The target is methyltransferase-like protein 5 from Archaea, possibly just one domain of it.

Target sequence: MRKKHLEMLLEQVSGFSSPSPSKEQYSTPATVAAELLHYAFMKGDITGTVYDLGCGCGILAIGAKLLGAEKVIGFDDDRDALEIARANAQKLGADVEFVCSSINEVHGKAHAVVMNPPFGAQVKGSDRPFLRKALELSSVVYSIHNAGSAEFIKKFISPSVITEHILIDFPIKRTFRFHTREVQVIKAEIFRIEKR

The site combines the target's N-terminal helix with two further helices and their adjoining loops. The binder is a nanobody with three binding loops, CDR1 to CDR3, numbered sequentially along its chain rather than by an antibody scheme.

Starting nanobody: QVQLVESGGGLVQAGASLRLSCAASGSISKEEPFHNGWYRQAPGKQRELVAAIFTELPVRNYADSVKGRFTISRDRAKNMVYLQMNSLKPEDTAVYYCNFLQLDGSKVKFSWGQGTQVTVSS

Folding the sequences together gives this model.
Amino acid sequence: MRKKHLEMLLEQVSGFSSPSPSKEQYSTPATVAAELLHYAFMKGDITGTVYDLGCGCGILAIGAKLLGAEKVIGFDDDRDALEIARANAQKLGADVEFVCSSINEVHGKAHAVVMNPPFGAQVKGSDRPFLRKALELSSVVYSIHNAGSAEFIKKFISPSVITEHILIDFPIKRTFRFHTREVQVIKAEIFRIEKR
Amino acid sequence: QVQLVESGGGLVQAGASLRLSCAASGSISKEEPFHNGWYRQAPGKQRELVAAIFTELPVRNYADSVKGRFTISRDRAKNMVYLQMNSLKPEDTAVYYCNFLQLDGSKVKFSWGQGTQVTVSS
């Protein structure tokens, strides 16, 4: 699959209707999702069971299923977001299971975890429970973080290792009622992490 | 403008087989559709995914309720999509719809058929 075609499909995923800034509920842009998932696919990591932690409206989970994962489960604690995720999966013909759960209550095993956790801009350290849980569930983790996070993540995940990182533009749409515009672009990094 | 027409529905007894066909016609792009799907809607229920095939990958998605019984296939030369339905159950009774997703310039375009009724009696 060409990355551009995956991106165009993922552009069909509808975002949050009432996003929470304190939860950092920004939709993962289709450009970023396609970059992560296409790279993971080319590495052979989109196989067997894939979990999406903090899946929101389902873009990463749906993309993993479209790329041929045998089973995909998206986890999020926001029931309204998961209703949107289920509709998106139906729209795109992706058979994805969505589970309402807090990050600490997620259990199981996956061949890979994909996630766009909170960057910690609103609540410092909010990404830490996601990183811990991901490494508990799988030996391979793909995670999106704010640019400049590499040293922190390297120390936090030790003895696990970062095997790849990709710097990417992350467009953020302002979706609050009082904001009438506009795309802001931040720098983010996609990390591939191997459990050690 | 793409038009989709489903056929092959009907009334059958439990345990029977049917083959649904979806013919695409009209202003069909030479470019391949991204995705072809079969969906169904039972009385009083929401439309649900049954089976899907993704053009660039040898991957087929099936709802759990139909795995092992239903098979989606495509004939690109004829612009046809098929749903082979074996071991039919009364719970499979629904209107069956096919769809296309394809590129139209820089946009993904959705096309839906009008549906074909499948009724499975006990």

In the starting model, the nanobody's CDR3 lies against the target's His5, Met8, Gln12 and Lys91, its CDR2 reaches the target's Met1 and Leu66, and its framework meets the target's Gln90 and Gly93. Every structure and outcome here comes from calculation, not experiment. Each mutant carries swaps in the nanobody and is compared with the baseline, the best design so far.

## Mutant 1

Q: What do L103F and K107D, both in CDR3, do to the starting design?

A: The mutant is predicted to bind more tightly and becomes the baseline. Leu103 rests on the target's His5 and Met8, and Phe103 extends to Leu9 as well, so the ring plausibly covers this greasy helix face better. Residue 107 only grazes the target's Met8 either way. Neither swap is tested alone.

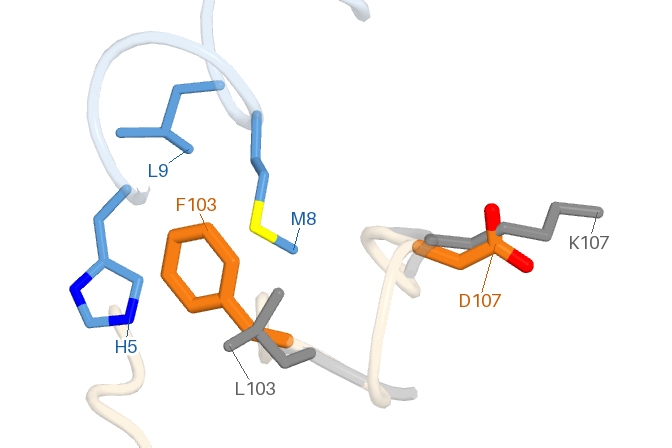
L103F and K107D beside the target's His5, Met8 and Leu9, with old side chains gray, new ones orange and target residues blue. Each close-up shows one of several predicted models, with close polar atoms joined by dashes; the text goes by what most predictions agree on, which may be fewer bonds.

## Mutant 2

Q: How does F54H in CDR2 fare with F103A?

A: By the model, this mutant is far less likely to bind. It has no reliable placement on the target. Phe54 lies against the target's Leu66, and Phe103 covers the first helix. Polar histidine and tiny alanine probably weaken both hydrophobic contacts.

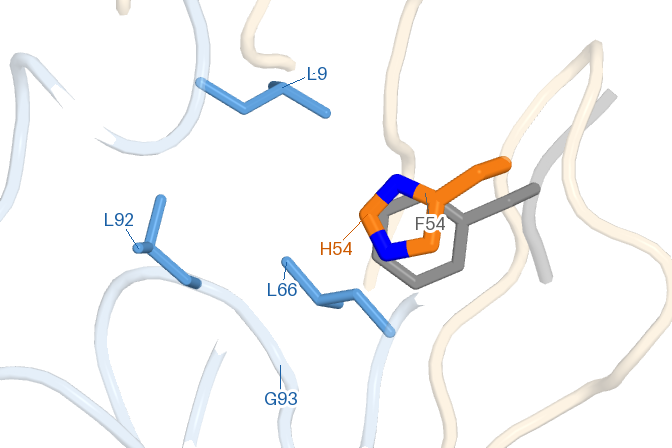
F54H near the target's Leu9, Leu66, Leu92 and Gly93.

## Mutant 3

Q: What follows from E56Y in CDR2 and F110W in CDR3?

A: Predicted binding is weaker, and the model cannot settle on a pose. Glu56 touches the target's Met1 and hydrogen-bonds to its His5, while Phe110 sits against its Gln12 and Lys91. Either larger side chain might fit poorly.

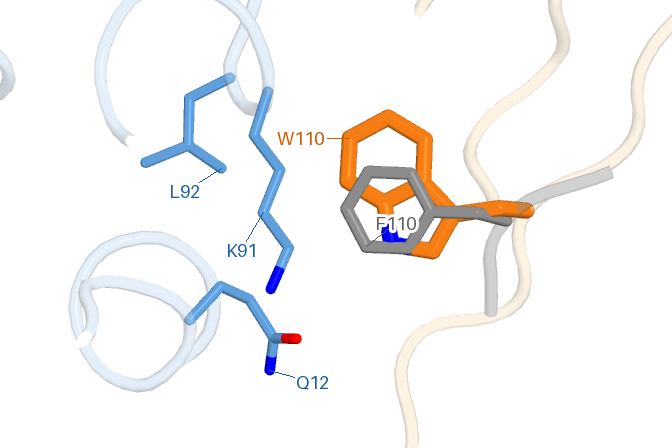
F110W with the target's Gln12, Lys91 and Leu92.

## Mutant 4

Q: What happens with L101I, D104T and S106D in CDR3?

A: This mutant is predicted to bind more tightly, and all three swaps join the baseline. Leu101 presses on the target's Leu9, whereas Ile101 only brushes Leu9 and Lys91. Residue 104 makes no lasting contact, and 106 still skims the target's Met8. The nanobody's Glu56 regains contacts with the target's Arg2 backbone and His5, but the swapped residues' own contacts do not explain the gain.

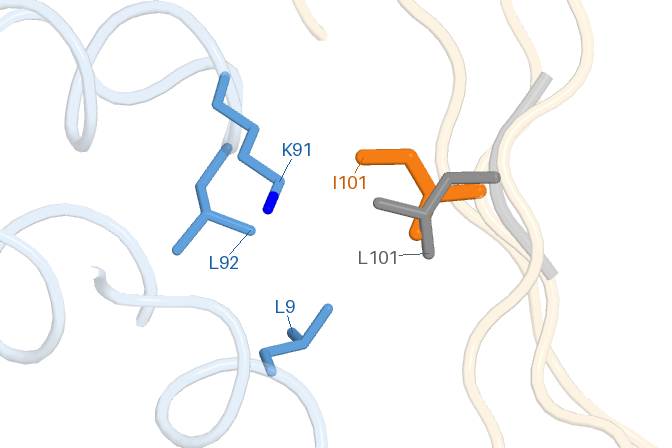
L101I beside the target's Leu9, Lys91 and Leu92.

## Mutant 5

Q: What is the effect of H35Q in CDR1 with G105D in CDR3?

A: Predicted binding is about the same, so the baseline stays. His35 lies on the target's Leu9, while Gln35 just grazes its Leu92 and Gly93. Residue 105 remains marginal. The nanobody's Phe34 picks up the target's Met1, Leu9 and Leu66, perhaps offsetting contacts lost at its Gly93.

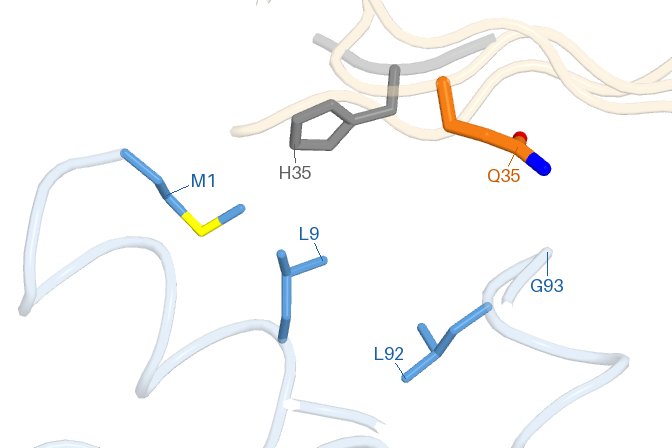
H35Q among the target's Met1, Leu9, Leu92 and Gly93.

## Mutant 6

Q: How do E32S in CDR1, G105L and F110Y fare together?

A: The mutant is much less likely to bind, by the model, and has no dependable pose. Serine may be too short for Glu32's hydrogen bond to the target's His5, leucine adds bulk near its Lys4 and Met8, and tyrosine adds a hydroxyl to the ring against its Gln12 and Lys91. Any of these could matter.

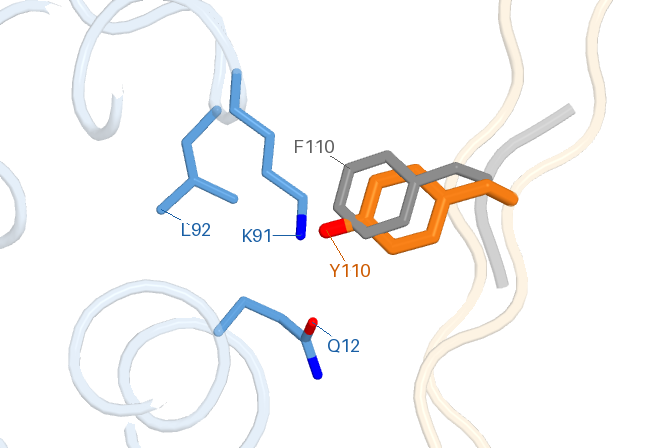
F110Y near the target's Gln12, Lys91 and Leu92.

## Mutant 7

Q: What about P58G in CDR2 with G105D?

A: Predicted binding is essentially unchanged, and neither swap is kept. Residue 58 stays off the target. Asp105 forms a backbone-mediated hydrogen bond with the target's Lys4, but the nanobody's Glu56 loses its bonds to Arg2 and His5, so the changes may cancel.

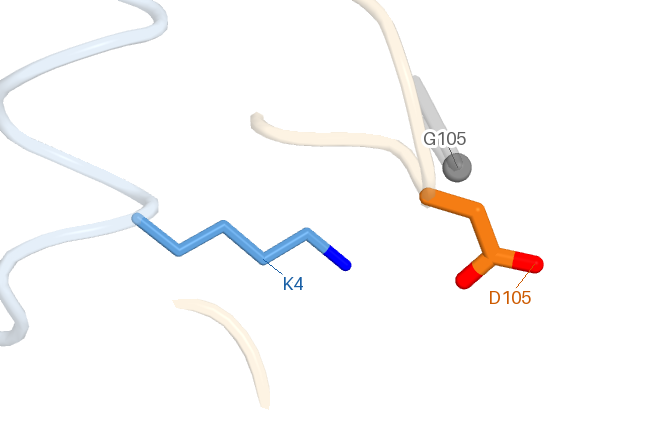
G105D next to the target's Lys4.

## Mutant 8

Q: What do F103A and V108Y do in CDR3?

A: The model rates binding as far less likely and finds no convincing pose. Alanine cannot replace Phe103's coverage of the target's His5, Met8 and Leu9. Tyrosine may also crowd the spot where compact Val108 meets the target's Met8 and Gln12.

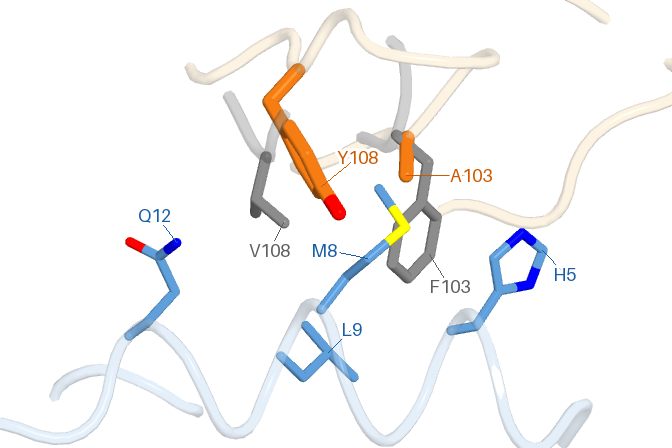
V108Y and F103A laid onto the earlier design's pose, with the target's His5, Met8, Leu9 and Gln12.

## Mutant 9

Q: What results from E56D and L57F in CDR2, plus G105D?

A: This mutant is predicted to bind much more weakly. Asp56 keeps the target's Met1 but loses Glu56's hydrogen bonds to Arg2 and His5, perhaps because it is shorter. Phe57 adds the target's Phe41 to Leu57's contacts with Met1 and Leu67, and Asp105 stays peripheral. Extra packing does not guarantee a better prediction.

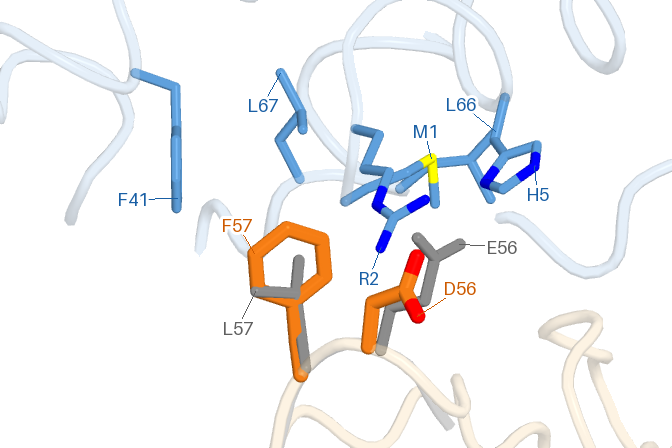
L57F and E56D with the target's Met1, Arg2, His5, Phe41, Leu66 and Leu67.

## Mutant 10

Q: How does CDR3 respond to I101M, G105H and F110I?

A: Binding becomes far less likely in the model, with no trustworthy pose. Ile101 and Gly105 only skim the target, whereas Phe110 rests firmly on its Gln12 and Lys91. Losing that flat ring is a reasonable suspect, though it is not isolated.

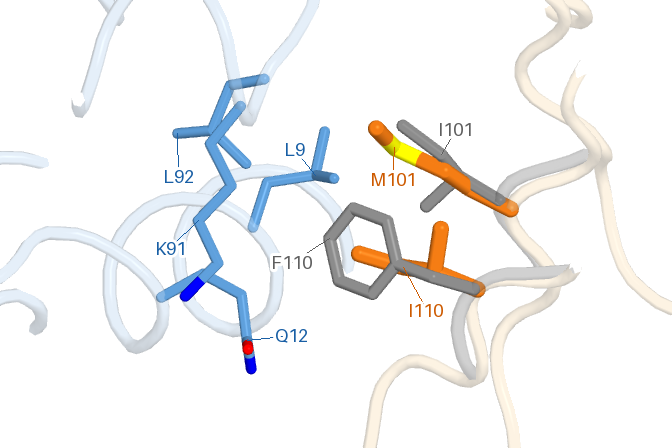
I101M and F110I near the target's Leu9, Gln12, Lys91 and Leu92.

## Mutant 11

Q: What happens when E56D is paired with F110N?

A: The mutant is far less likely to bind, by the model, which cannot place it reliably. Aspartate shortens the side chain that reaches the target's Arg2 and His5. Small, polar asparagine probably cannot match Phe110's packing against the target's Gln12 and Lys91.

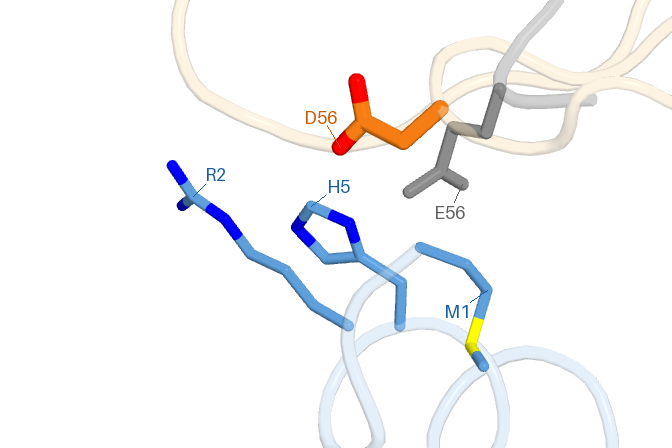
E56D beside the target's Met1, Arg2 and His5.

## Mutant 12

Q: What do F54W and F103W do together?

A: Predicted binding is much weaker. Trp54 keeps the target's Leu66, loses Gly93 and gains Met1 and Leu9. Trp103 retains Phe103's contacts and adds a hydrogen bond to the target's His5 backbone. The contacts alone do not account for the drop, although the larger rings may displace neighbors: the nanobody's Glu56 and Leu57 both lose some packing.

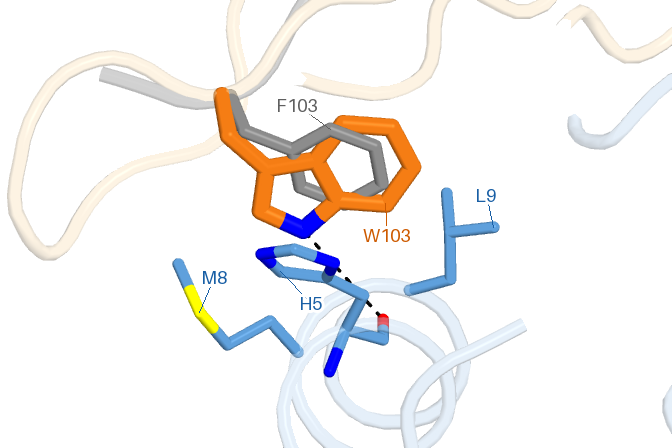
F103W against the target's His5, Met8 and Leu9.

## Mutant 13

Q: How does the combination of E32S, E56W and V59Y fare?

A: It is predicted to bind about as well as the baseline, which stays. Ser32 and Trp56 give up the glutamates' hydrogen bonds to the target's His5. Trp56 instead lies on the target's Met1 and Leu9 and bonds to its Leu66 backbone. In CDR2, Tyr59 adds a backbone bond to Val59's contact with the target's Gly68. These gains may balance the losses, so neither glutamate looks indispensable.

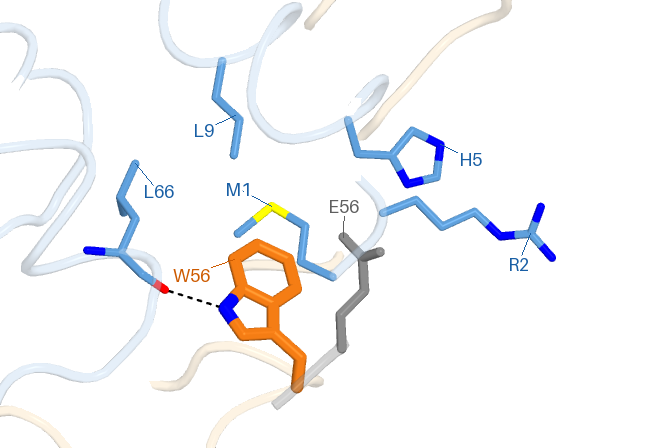
E56W with the target's Met1, Arg2, His5, Leu9 and Leu66.

## Mutant 14

Q: What follows from P33I in CDR1 with D106H and D107E?

A: The mutant is predicted to bind more weakly. Pro33 rests on the target's His5, but Ile33 makes no lasting contact. Residues 106 and 107 still only brush the target's first helix. Losing proline's packing and rigidity may matter, as may removing a negative charge near the target's Lys4.

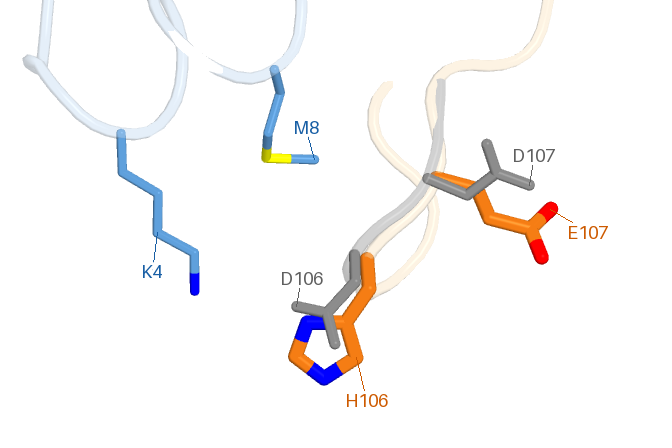
D106H and D107E near the target's Lys4 and Met8.

## Mutant 15

Q: What is the result of F54E with D106I?

A: By the model, binding is far less likely, and no clear pose emerges. Asp106 only grazes the target's Met8, but Phe54 lies on its Leu66 and Gly93. Burying a charged glutamate against that nonpolar patch is probably costly.

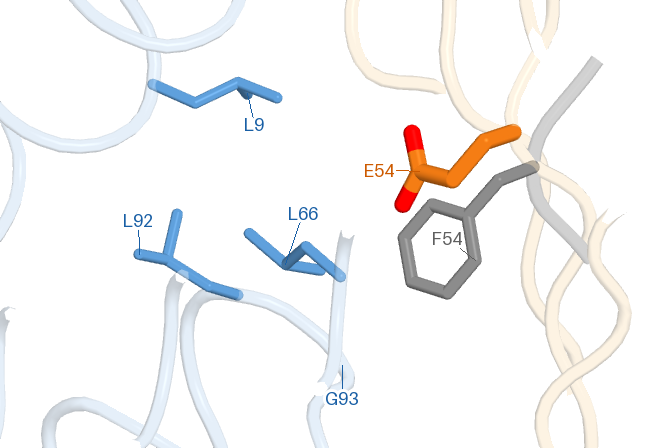
F54E among the target's Leu9, Leu66, Leu92 and Gly93.

## Mutant 16

Q: What do I28L in CDR1, L57T and G105D do?

A: This mutant is predicted to bind more tightly and becomes the baseline. Residue 28 stays off the target, and Asp105 barely reaches it. Thr57 gives up Leu57's packing on the target's Met1 and Leu67, just brushing Leu66 and Gly68. The nanobody's Glu56 moves its hydrogen bonding from the target's Arg2 and His5 to the Met1 backbone, and its Asn61 meets the target's Asp95. A smaller residue 57 may let CDR2 settle differently, but no swap can be singled out.

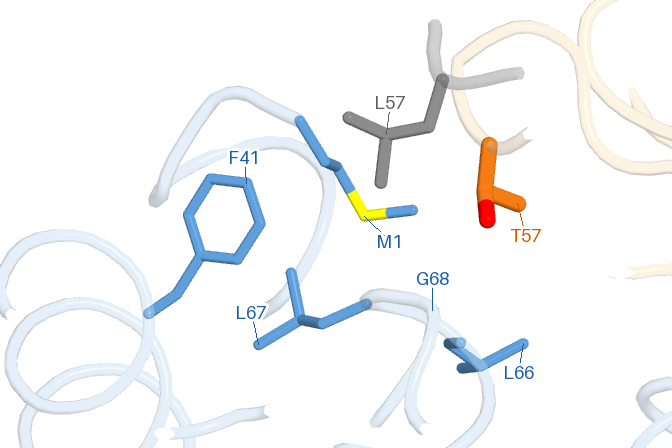
L57T with the target's Met1, Phe41, Leu66, Leu67 and Gly68.

## Mutant 17

Q: How do E31I and H35Q in CDR1 fare with A52V in CDR2?

A: Predicted binding is weaker. Residue 31 is off the interface, and 35 stays marginal near the target's Leu92. Val52 only grazes the target's Gly93, where Ala52 fits closely, and the hydrogen bond to that backbone passes from the nanobody's Tyr39 to its Asn61. Valine may be too bulky here.

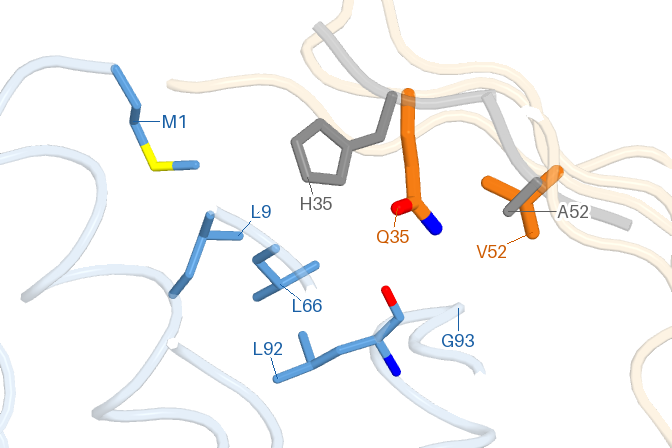
H35Q and A52V near the target's Met1, Leu9, Leu66, Leu92 and Gly93.

## Mutant 18

Q: What if E31I and H35Q come with R60T in CDR2?

A: The mutant is predicted to bind more weakly, so the baseline stands. Residues 31 and 60 make no lasting contact, Gln35 skims the target's Leu92 and Gly93, and the nanobody's Asn61 gains a bond to that Gly93. The contacts leave the loss unexplained. The shared CDR1 swaps may contribute here and in mutant 17.

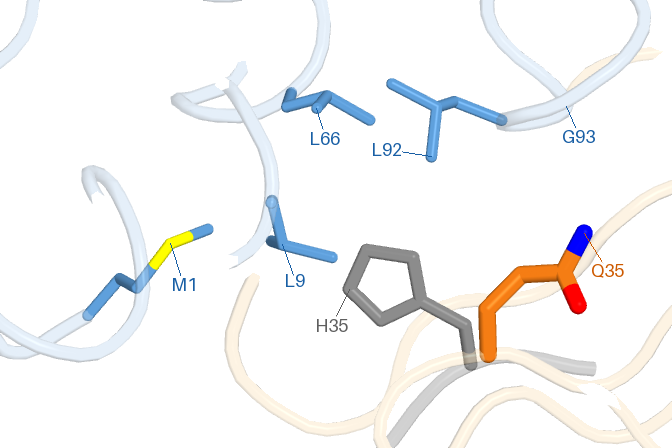
H35Q beside the target's Met1, Leu9, Leu66, Leu92 and Gly93.

## What the target wants

The best design is mutant 16, carrying I28L, L57T, L101I, L103F, D104T, G105D, S106D and K107D. It is predicted to bind far more tightly than the start, with moderate confidence in the modelled interface.

Final nanobody: QVQLVESGGGLVQAGASLRLSCAASGSLSKEEPFHNGWYRQAPGKQRELVAAIFTETPVRNYADSVKGRFTISRDRAKNMVYLQMNSLKPEDTAVYYCNFIQFTDDDVKFSWGQGTQVTVSS

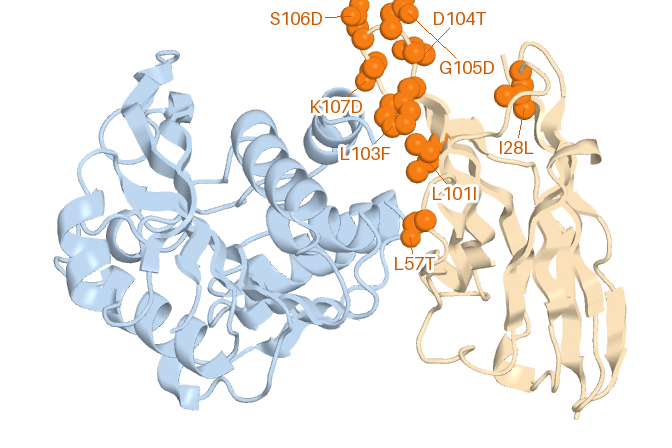
The final complex, with the target pale blue, the nanobody pale orange and side chains that differ from the start as orange spheres.

The predictions favor three phenylalanines on the nanobody: Phe103 on the target's His5, Met8 and Leu9, Phe110 on its Gln12 and Lys91, and Phe54 on its Leu66. Compact Val108 and Ala52 complete the packing. The nanobody's Tyr39 hydrogen-bonds to the target's Gln90 and Gly93 backbone, and its Asn61 and Lys67 engage the target's Asp95.

Position 56 accepts glutamate or, with accompanying swaps, tryptophan, both reaching the target's Met1. Small, polar threonine suits 57, and aspartates are accommodated at 105 to 107.

The predictions argue against aspartate at 56, alanine or tryptophan at 103, and every replacement tried at 54 and 110. Because swaps always come in groups, these preferences are inferences rather than isolated effects.